Student: The target is a CENP-V/GFA domain-containing protein from Pseudomonadota.

Target sequence: MHKIQCQCGKLQGHIEDKGLSSRVICYCADCQAFARYLERADKVLDAHGGTEILQVAQPRIKFTQGAEHLAIMRLSEKGLFRWYSSCCNTPLGNTLSNPKLSFIGLIHSSLDASRIEQDFGNKIAKVNVASATGTPKPEQTGLMGTILRFIGMIISARISGRYKRSPLFTQAGEPVAPVTVLSREQRKTLKYGDGRGQAAQK

Starting antibody Fv, with the heavy (HC) and light (LC) chains each numbered sequentially: VH: EVQLVESGGGLVQPGGSLRLSCAASGYSLYHYHIHWVRQAPGKGLEWVGYNYLKLGDTNYNEKFKGRFTISSDKSKNTAYLQMNSLRAEDTAVYYCSRGENNWALIYWGQGTLVTVSS VL: DIQMTQSPSSLSASVGDRVTITCRASQAISNYLAWYQQKPGKAPKLLIYSASRLVTGVPSRFSGSGSGTDFTLTISSLQPEDFATYYCQEASSNTITFGQGTKVEIK

Computed backbone of the complex, before any changes:
């Protein structure tokens, strides 16, 4: 089992051993904006604005304590659900809003860096590289394998009915916490990422 | 450890004003909705309002608009409840509270008593 | 705007009894309903969030259920430390509304 833990330790859980997984660095502007929303960009983003993600099916996740600290935001009304631990603002992962599409992209900030290669291998795809910062930009790699494993984990969880065991959605299919949605103006500020904070910065 | 400590309660005459403080420690209040909830003696809980500095958002129970103002100071990590034109029915214990999302209130202070009496 | 009505307003029960408290919203709300326990002289304590999810450290004899307008808190086997007042709370808008409370007294 691979441990999940927020920075302060109040939210804890694990990823069960069996199932498809993909290691991915995503350079998209939305992943960058999420890290800035939590004021964790320095800990989450690499030198090119990439977020290291582990994709797994949601039913593989078990929270053992602190699930009351789960929080959700969306950058827009149509964006991914962006999950974090509100006790210490540790980014956790990203999901679709449809509980039947039962994947999560877990963000490395909640995972055990000492065991990630042992548990999930050392091949890491790079995607959405057009939005990467700095020069030279990373080259996109591993996209097809990532897509195939993504489809496989969603289909497997849906056909087997295991998506209903997700800790992130109720049996009625609602997320377990209310969702904060940013305004267009707030989203724009986060995507440009120039360090201009609101008057009441951290 | 997350802590919220209210202060500034006391005896005040009708028509007077009072400013309550909620000192937060163990976290930055910038990232959270900070709520004020009051409880008159022998009565239930009554939500007053919140401030959320990160998004510049403040909202009130309609009952208190115009008389009560909620604000926060990031540099002092402190939330405030300014109460004006106080009436006897405002006599209550006032709590500040923080949720892990914008609605479930996990962390509470000990409360501070405001008594409005001649 | 939204009113939350709890039933009963008070009850007396013996240790070991199953206790049920209901909360009704004046209009349909989301499942973002919370339950709190408050003992005399203390701040409220969150027990349940999202209608049915238990806060870490809360005893498993507490459970919540319901959706729409009707929500229930159940204590499966009442213990002496469960003497308290219980409140429901909704947050389906930018506001919060508490129920009026249910006082649970030990016989």
């Amino acid at each position: 089992m691979h441990k999940i833990q927020c920075q302060c330790g109040k939210l804890q859980g694990h990823i069960e051993d069996k199932g498809l997984s993909s290691r991915v660095i995503c350079y998209c502007a939305d992943c960058q904006a999420f890290a800035r929303y939590l004021e964790r960009a320095d800990k989450v983003l690499d030198a090119h604005g990439g977020t290291e993600i582990l994709q797994v099916a949601q039913p593989r996740i078990k929270f053992t304590q602190g699930a009351e600290h789960l929080a959700i935001m969306r950058l827009s009304e149509k964006g991914l659900f962006r999950w974090y631990s509100s006790c210490c603002n540790t980014p956790l992962g990203n999901t679709l809003s449809n509980p039947k599409l039962s994947f999560i992209g877990l963000i490395h900030s909640s995972l055990d860096a000492s065991r990630i290669e042992q548990d999930f291998g050392n091949k890491i795809a790079k995607v959405n590289v057009a939005s990467a910062t700095g020069t030279p930009k990373p080259e996109q790699t591993g996209l097809m394998g990532t897509i195939l494993r993504f489809i496989g984990m969603i289909i497997s969880a849906r056909i087997s009915g295991r998506y209903k065991r997700s800790p992130l959605f109720t049996q009625a299919g609602e997320p377990v916490a209310p969702v904060t949605v940013l305004s267009r103006e707030q989203r724009k500020t986060l995507k440009y990422g120039d360090g201009r904070g609101q008057a009441a910065q951290k | 450890e997350v802590q919220l400590v209210e202060s500034g309660g006391g005896l005040v005459q009708p028509g007077g004003s009072l400013r309550l403080s909620c000192a937060a420690s163990g976290y930055s209040l910038y990232h959270y909705h900070i709520h004020w909830v009051r409880q008159a003696p022998g009565k239930g809980l009554e939500w007053v309002g919140y401030n959320y500095l990160k998004l510049g958002d403040t909202n009130y129970n309609e009952k208190f608009k115009g008389r009560f103002t909620i604000s926060s100071d990031k540099s002092k990590n402190t939330a405030y409840l300014q109460m004006n034109s106080l009436r006897a029915e405002d006599t209550a214990v006032y709590y500040c509270s923080r949720g892990e999302n914008n609605w479930a209130l996990i962390y509470w202070g000990q409360g501070t008593l405001v008594t409005v009496s001649s | 705007d939204i009113q939350m009505t709890q039933s009963p307003s008070s009850l007396s029960a013996s240790v070991g009894d199953r206790v049920t408290i209901t909360c009704r919203a004046s209009q349909a709300i989301s499942n973002y309903l919370a339950w709190y326990q408050q003992k005399p002289g203390k701040a409220p304590k969150l027990l349940i969030y999202s209608a049915s999810r238990l806060v870490t450290g809360v005893p498993s004899r507490f459970s919540g259920s319901g959706s729409g307008t009707d929500f229930t808190l159940t204590i499966s086997s009442l213990q002496p430390e469960d003497f308290a007042t219980y409140y429901c709370q909704e947050a389906s808008s930018n506001t919060i509304t508490f129920g009026q409370g249910t006082k649970v007294e030990i016989k």

Tutor: Every structure and binding change here is a computed prediction, not a laboratory measurement.

Student: LC Arg53 rests against the target's Val176. Is the interaction likely to be reinforced by R53G?

Tutor: No, it is likely badly undermined. The variant has no reliable predicted pose. Glycine removes the side chain covering Val176, which may be part of the cost.

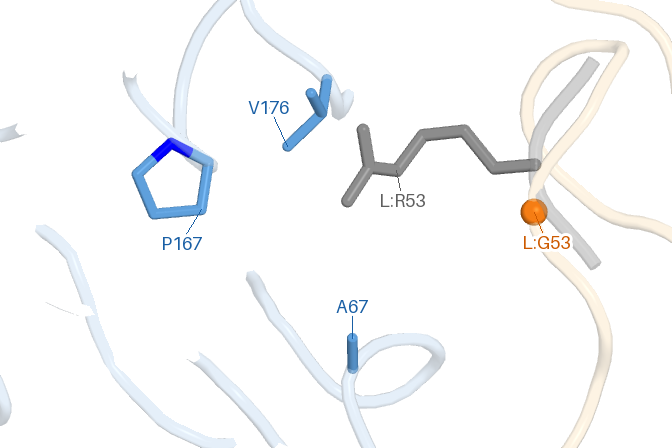
LC R53G near target Ala67, Pro167 and Val176, with the old side chain gray, the new one orange and target residues blue. The close-ups each come from a single predicted structure, whose polar contacts are dashed; a bond that most other predictions lack is treated as absent in the text.

Student: LC Thr56 touches target Gln65 and hydrogen-bonds to Glu68 and the Gly66 backbone. Can T56L be regarded as beneficial?

Tutor: No, it is predicted to be highly detrimental, leaving the pose uncertain. Leucine is bulkier and has no hydroxyl, so it probably cannot maintain that polar network.

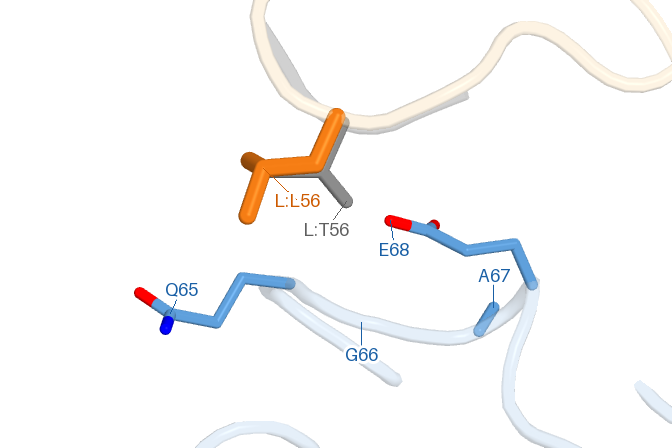
LC T56L overlaid on the earlier pose, with target Gln65, Gly66 and Glu68.

Student: HC Asn101 lies against target Pro178. Is binding diminished in the N101K variant?

Tutor: Yes, predicted binding is greatly diminished, and no convincing arrangement emerges. A long, charged side chain may fit poorly where the compact amide sat.

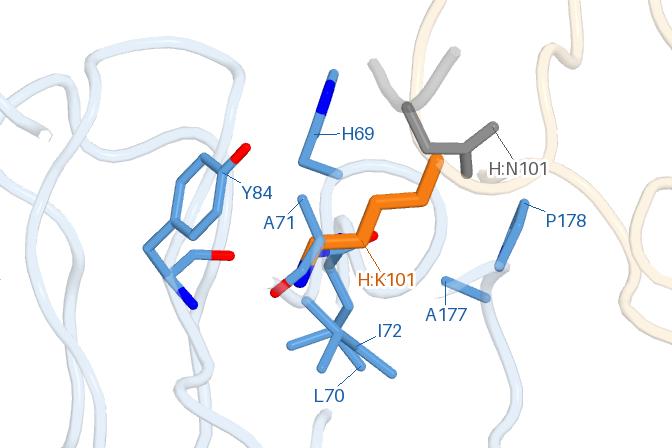
HC N101K overlaid on the earlier pose, with target Leu70, Ala71 and Pro178.

Student: HC Tyr30 contacts target Glu39. What does Y30P do to affinity?

Tutor: It lowers expected affinity sharply, with no dependable pose. Proline removes the aromatic ring and restricts the backbone, perhaps distorting CDR-H1.

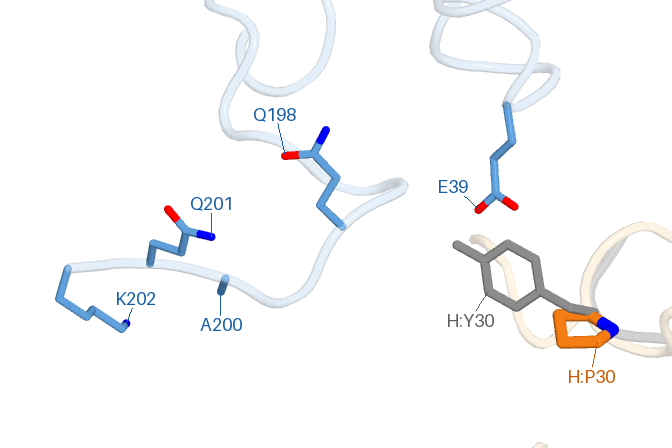
HC Y30P near target Glu39 and Gln201.

Student: HC Asn102 only grazes target Pro178. Is N102R something I'd regret ordering?

Tutor: No, it improves predicted binding and becomes the working design. Arginine merely brushes target Pro178 and Val179. Elsewhere, HC Asn101 gains contact with target Ala177, and LC Tyr49 with Ala67. HC His31 loses its hydrogen bond to target Asn89, and LC Tyr32 lets go of Ala177. These mixed shifts offer no clear explanation.

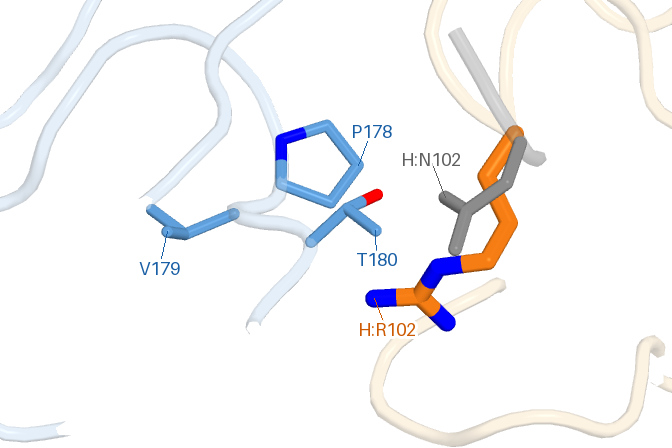
HC N102R beside target Pro178, Val179 and Thr180.

Student: HC Asn101 now hydrogen-bonds to the backbone of target Glu68 and Leu70, nestling against Ala71, Ala177 and Pro178. Is N101L likely to reinforce the interaction?

Tutor: No, it likely weakens it severely, and the pose is unresolved. Leucine is similar in size but has no polar group to satisfy that backbone.

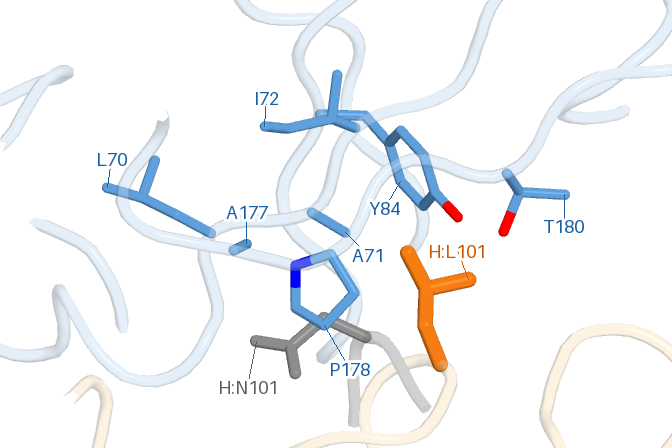
HC N101L among target Leu70, Ala71, Ala177 and Pro178.

Student: HC Leu55 leans on target Leu182 and Gln186, its backbone bonding to the latter, while LC Tyr32 touches Pro178. Is HC L55P + LC Y32N beneficial?

Tutor: No, the pair is modelled as very detrimental, with no trustworthy pose. Proline cannot donate a backbone hydrogen bond, and asparagine lacks tyrosine's ring. Either or both could be responsible.

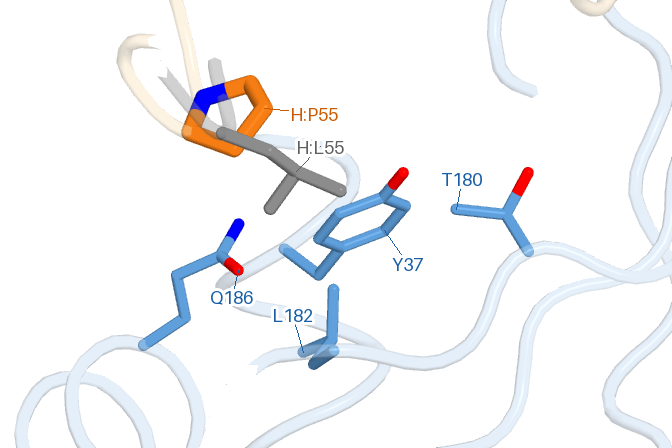
HC L55P near target Leu182 and Gln186.

Student: LC Tyr49, a framework residue, lies over target Ala67 and Glu68 and bonds to the Glu68 backbone. Does Y49S diminish binding?

Tutor: Yes, drastically in the prediction, which settles on no clear pose. Serine keeps a hydroxyl but is probably too short to reach that backbone or replace the ring's packing.

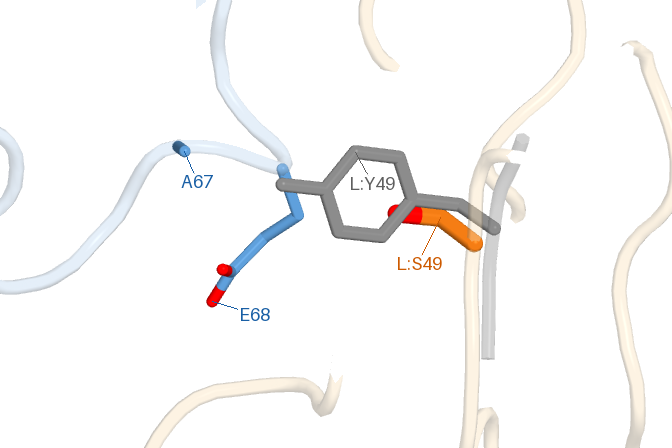
LC Y49S beside target Ala67 and Glu68.

Student: Back to HC Asn101, bonded to the backbone of target Glu68 and Leu70. What does N101D do to affinity?

Tutor: Computed affinity falls steeply, and the placement is unreliable. Aspartate keeps the shape but cannot donate hydrogen bonds to backbone carbonyls. Together with lysine and leucine, this suggests a need for a small, neutral donor.

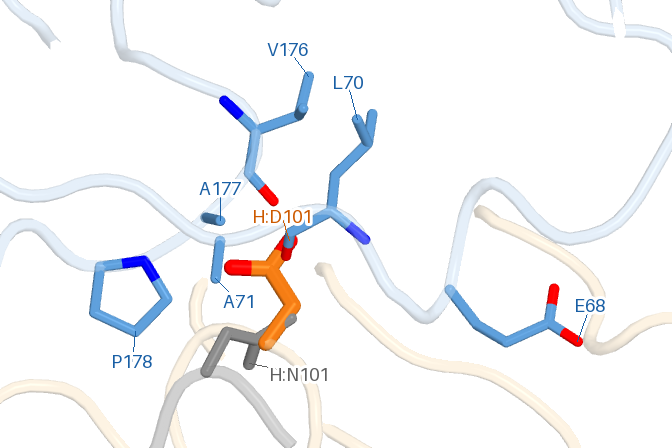
HC N101D overlaid on the earlier pose, with target Glu68, Leu70 and Pro178.

Student: LC Val55 sits against target Glu68. Would I regret ordering V55K?

Tutor: Probably; predicted binding gets much worse, without a credible pose. A nearby glutamate does not guarantee a salt bridge, and valine's particular shape may matter more.

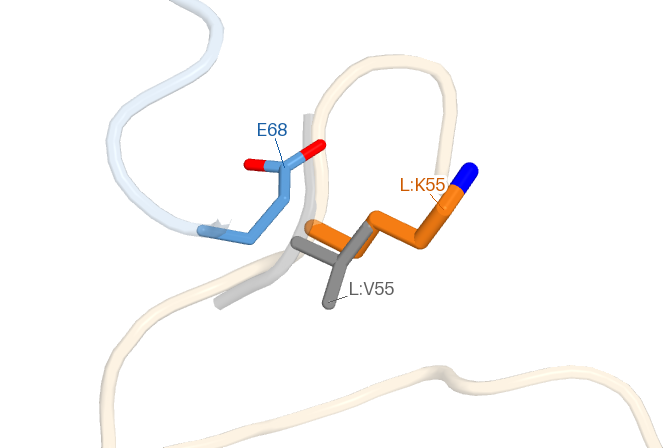
LC V55K beside target Glu68.

Student: LC Arg53 still covers target Val176. Is R53K likely to reinforce the interaction?

Tutor: No, it likely undermines it greatly, and the pose is again doubtful. Since lysine and glycine both fare badly, arginine's reach or flat guanidinium group seems to matter beyond its charge.

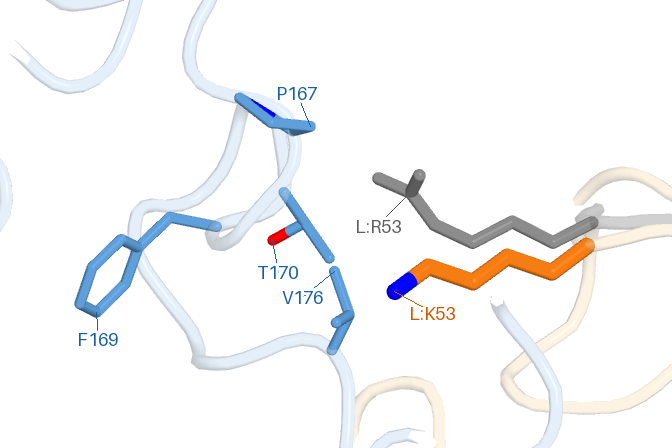
LC R53K overlaid on the earlier pose, with target Pro167 and Val176.

Student: HC Trp103 presses on target Pro178. Can W103Y be considered beneficial?

Tutor: Yes, it is predicted to be highly beneficial, and joins N102R in the working design. Tyrosine keeps the Pro178 contact. The LC Asn31 backbone now bonds to target Glu174, while LC Tyr32 gains contact with Glu174 and a bond to the Pro175 backbone. The smaller ring may let CDR-L1 settle closer.

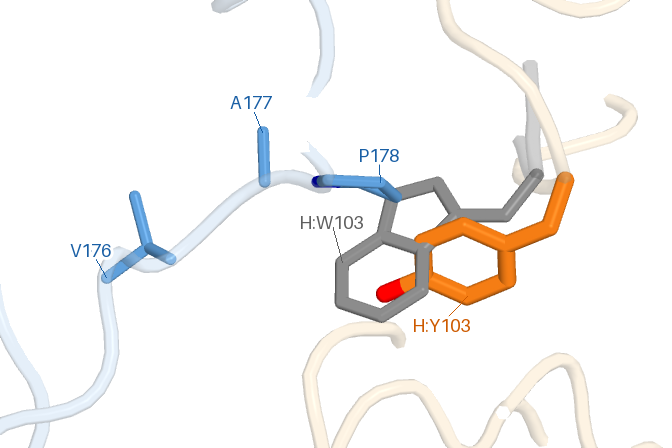
HC W103Y near target Val176, Ala177 and Pro178.

Student: LC Tyr32 now spans target Glu174, Ala177 and Pro178, bonding to the Pro175 and Ala177 backbone. LC Val55 still meets Glu68. Does LC Y32N + V55I diminish binding?

Tutor: Yes, expected binding is far weaker, with no well-defined pose. Losing the tyrosine's many contacts is a plausible cause, but neither round containing Y32N isolates it.

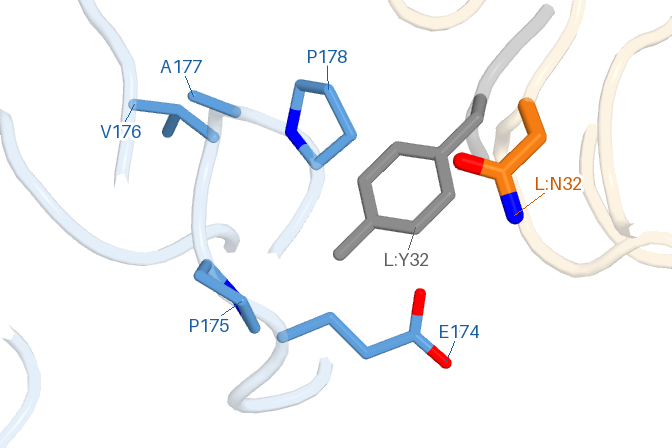
LC Y32N beside target Glu174, Pro175, Ala177 and Pro178.

Student: LC Asn31 bonds to target Glu174 through its backbone, and LC Ala91 makes no lasting contact. What does LC N31S + A91L do to affinity?

Tutor: It raises predicted affinity, and both substitutions enter the working design. Serine adds a side-chain hydrogen bond to target Glu174, and leucine reaches Pro178. HC Arg102 gains bonds to target Thr180 and the Val179 backbone, though HC Tyr107 loses contact with His69. Both new side chains suit their partners, so the credit cannot be divided.

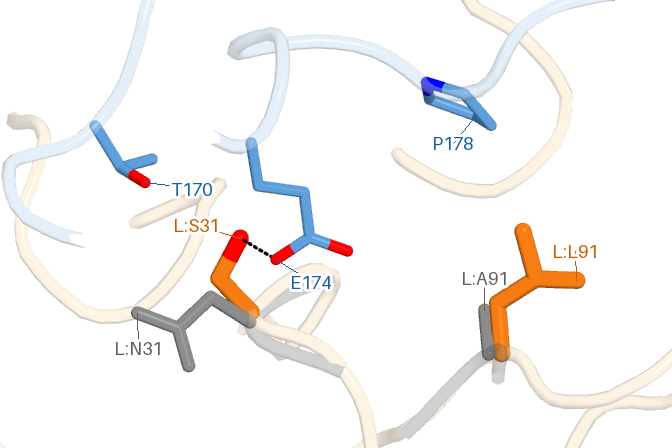
LC N31S + A91L with target Thr170, Glu174 and Pro178.

Student: HC Asn101 bonds to the target's Leu70 backbone and touches Ala71, Ala177 and Pro178. HC Ile106 rests on Glu68. Would I regret HC N101G + I106Y?

Tutor: Probably; modelled binding gets much worse. Glycine only skims its neighbors and loses the Leu70 bond, while tyrosine contacts target Glu68 and His69. Bonds from the HC Glu100 backbone to target Ser86 and from HC Arg102 to Thr180 also disappear. Earlier rounds make N101G the suspect, but I106Y could contribute.

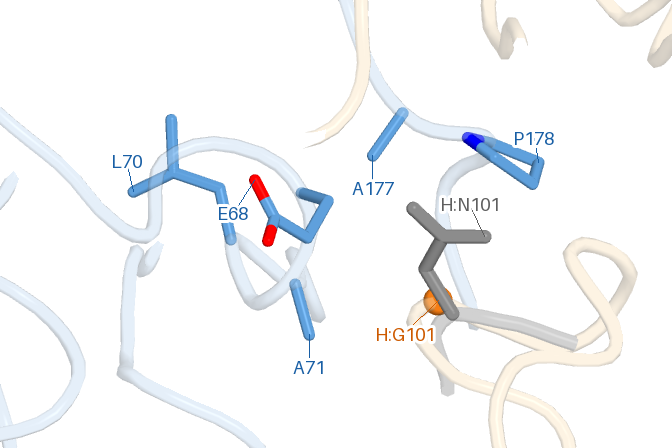
HC N101G among target Leu70, Ala71, Ala177 and Pro178.

Student: Which design comes out best?

Tutor: The one carrying HC N102R + W103Y and LC N31S + A91L. It has a confidently modelled interface and far better predicted binding than the start.

Its sequence is: VH: EVQLVESGGGLVQPGGSLRLSCAASGYSLYHYHIHWVRQAPGKGLEWVGYNYLKLGDTNYNEKFKGRFTISSDKSKNTAYLQMNSLRAEDTAVYYCSRGENRYALIYWGQGTLVTVSS VL: DIQMTQSPSSLSASVGDRVTITCRASQAISSYLAWYQQKPGKAPKLLIYSASRLVTGVPSRFSGSGSGTDFTLTISSLQPEDFATYYCQELSSNTITFGQGTKVEIK

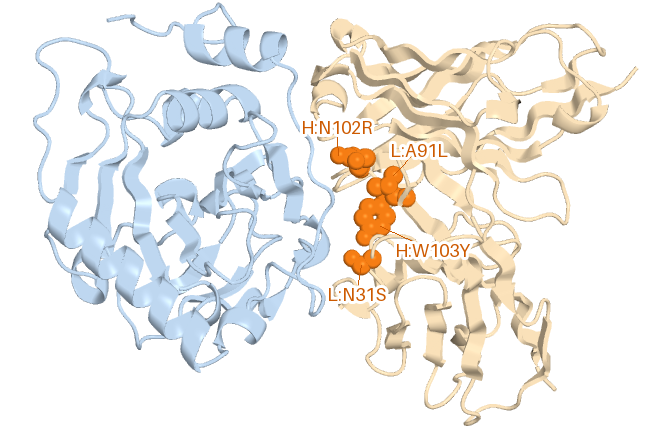
The final complex, with the target pale blue, the binder pale orange and the substituted side chains as orange spheres.

Student: What does this target want from a binder?

Tutor: The predictions favor surrounding target Pro178 with rings and nonpolar side chains, from HC Tyr103, LC Tyr32 and LC Leu91. Along that same target loop, they favor polar partners, LC Ser31 for Glu174 and HC Arg102 for Thr180, plus LC Arg53 over Val176.

On the target's Gln65 to Ala71 stretch, they favor the neutral amide of HC Asn101, the long aromatic LC Tyr49, compact LC Val55 and the hydroxyl of LC Thr56. HC Tyr32 and Glu100 hold target Ser86, and HC Tyr52 and Lys54 hold Tyr37, though no round probes these.

The predictions argue against replacing HC Asn101, shortening LC Tyr49 or Arg53, putting lysine at LC 55 or leucine at LC 56, and placing proline at HC 30. Proline at HC 55 and asparagine at LC 32 are also suspect, but appear only in combinations.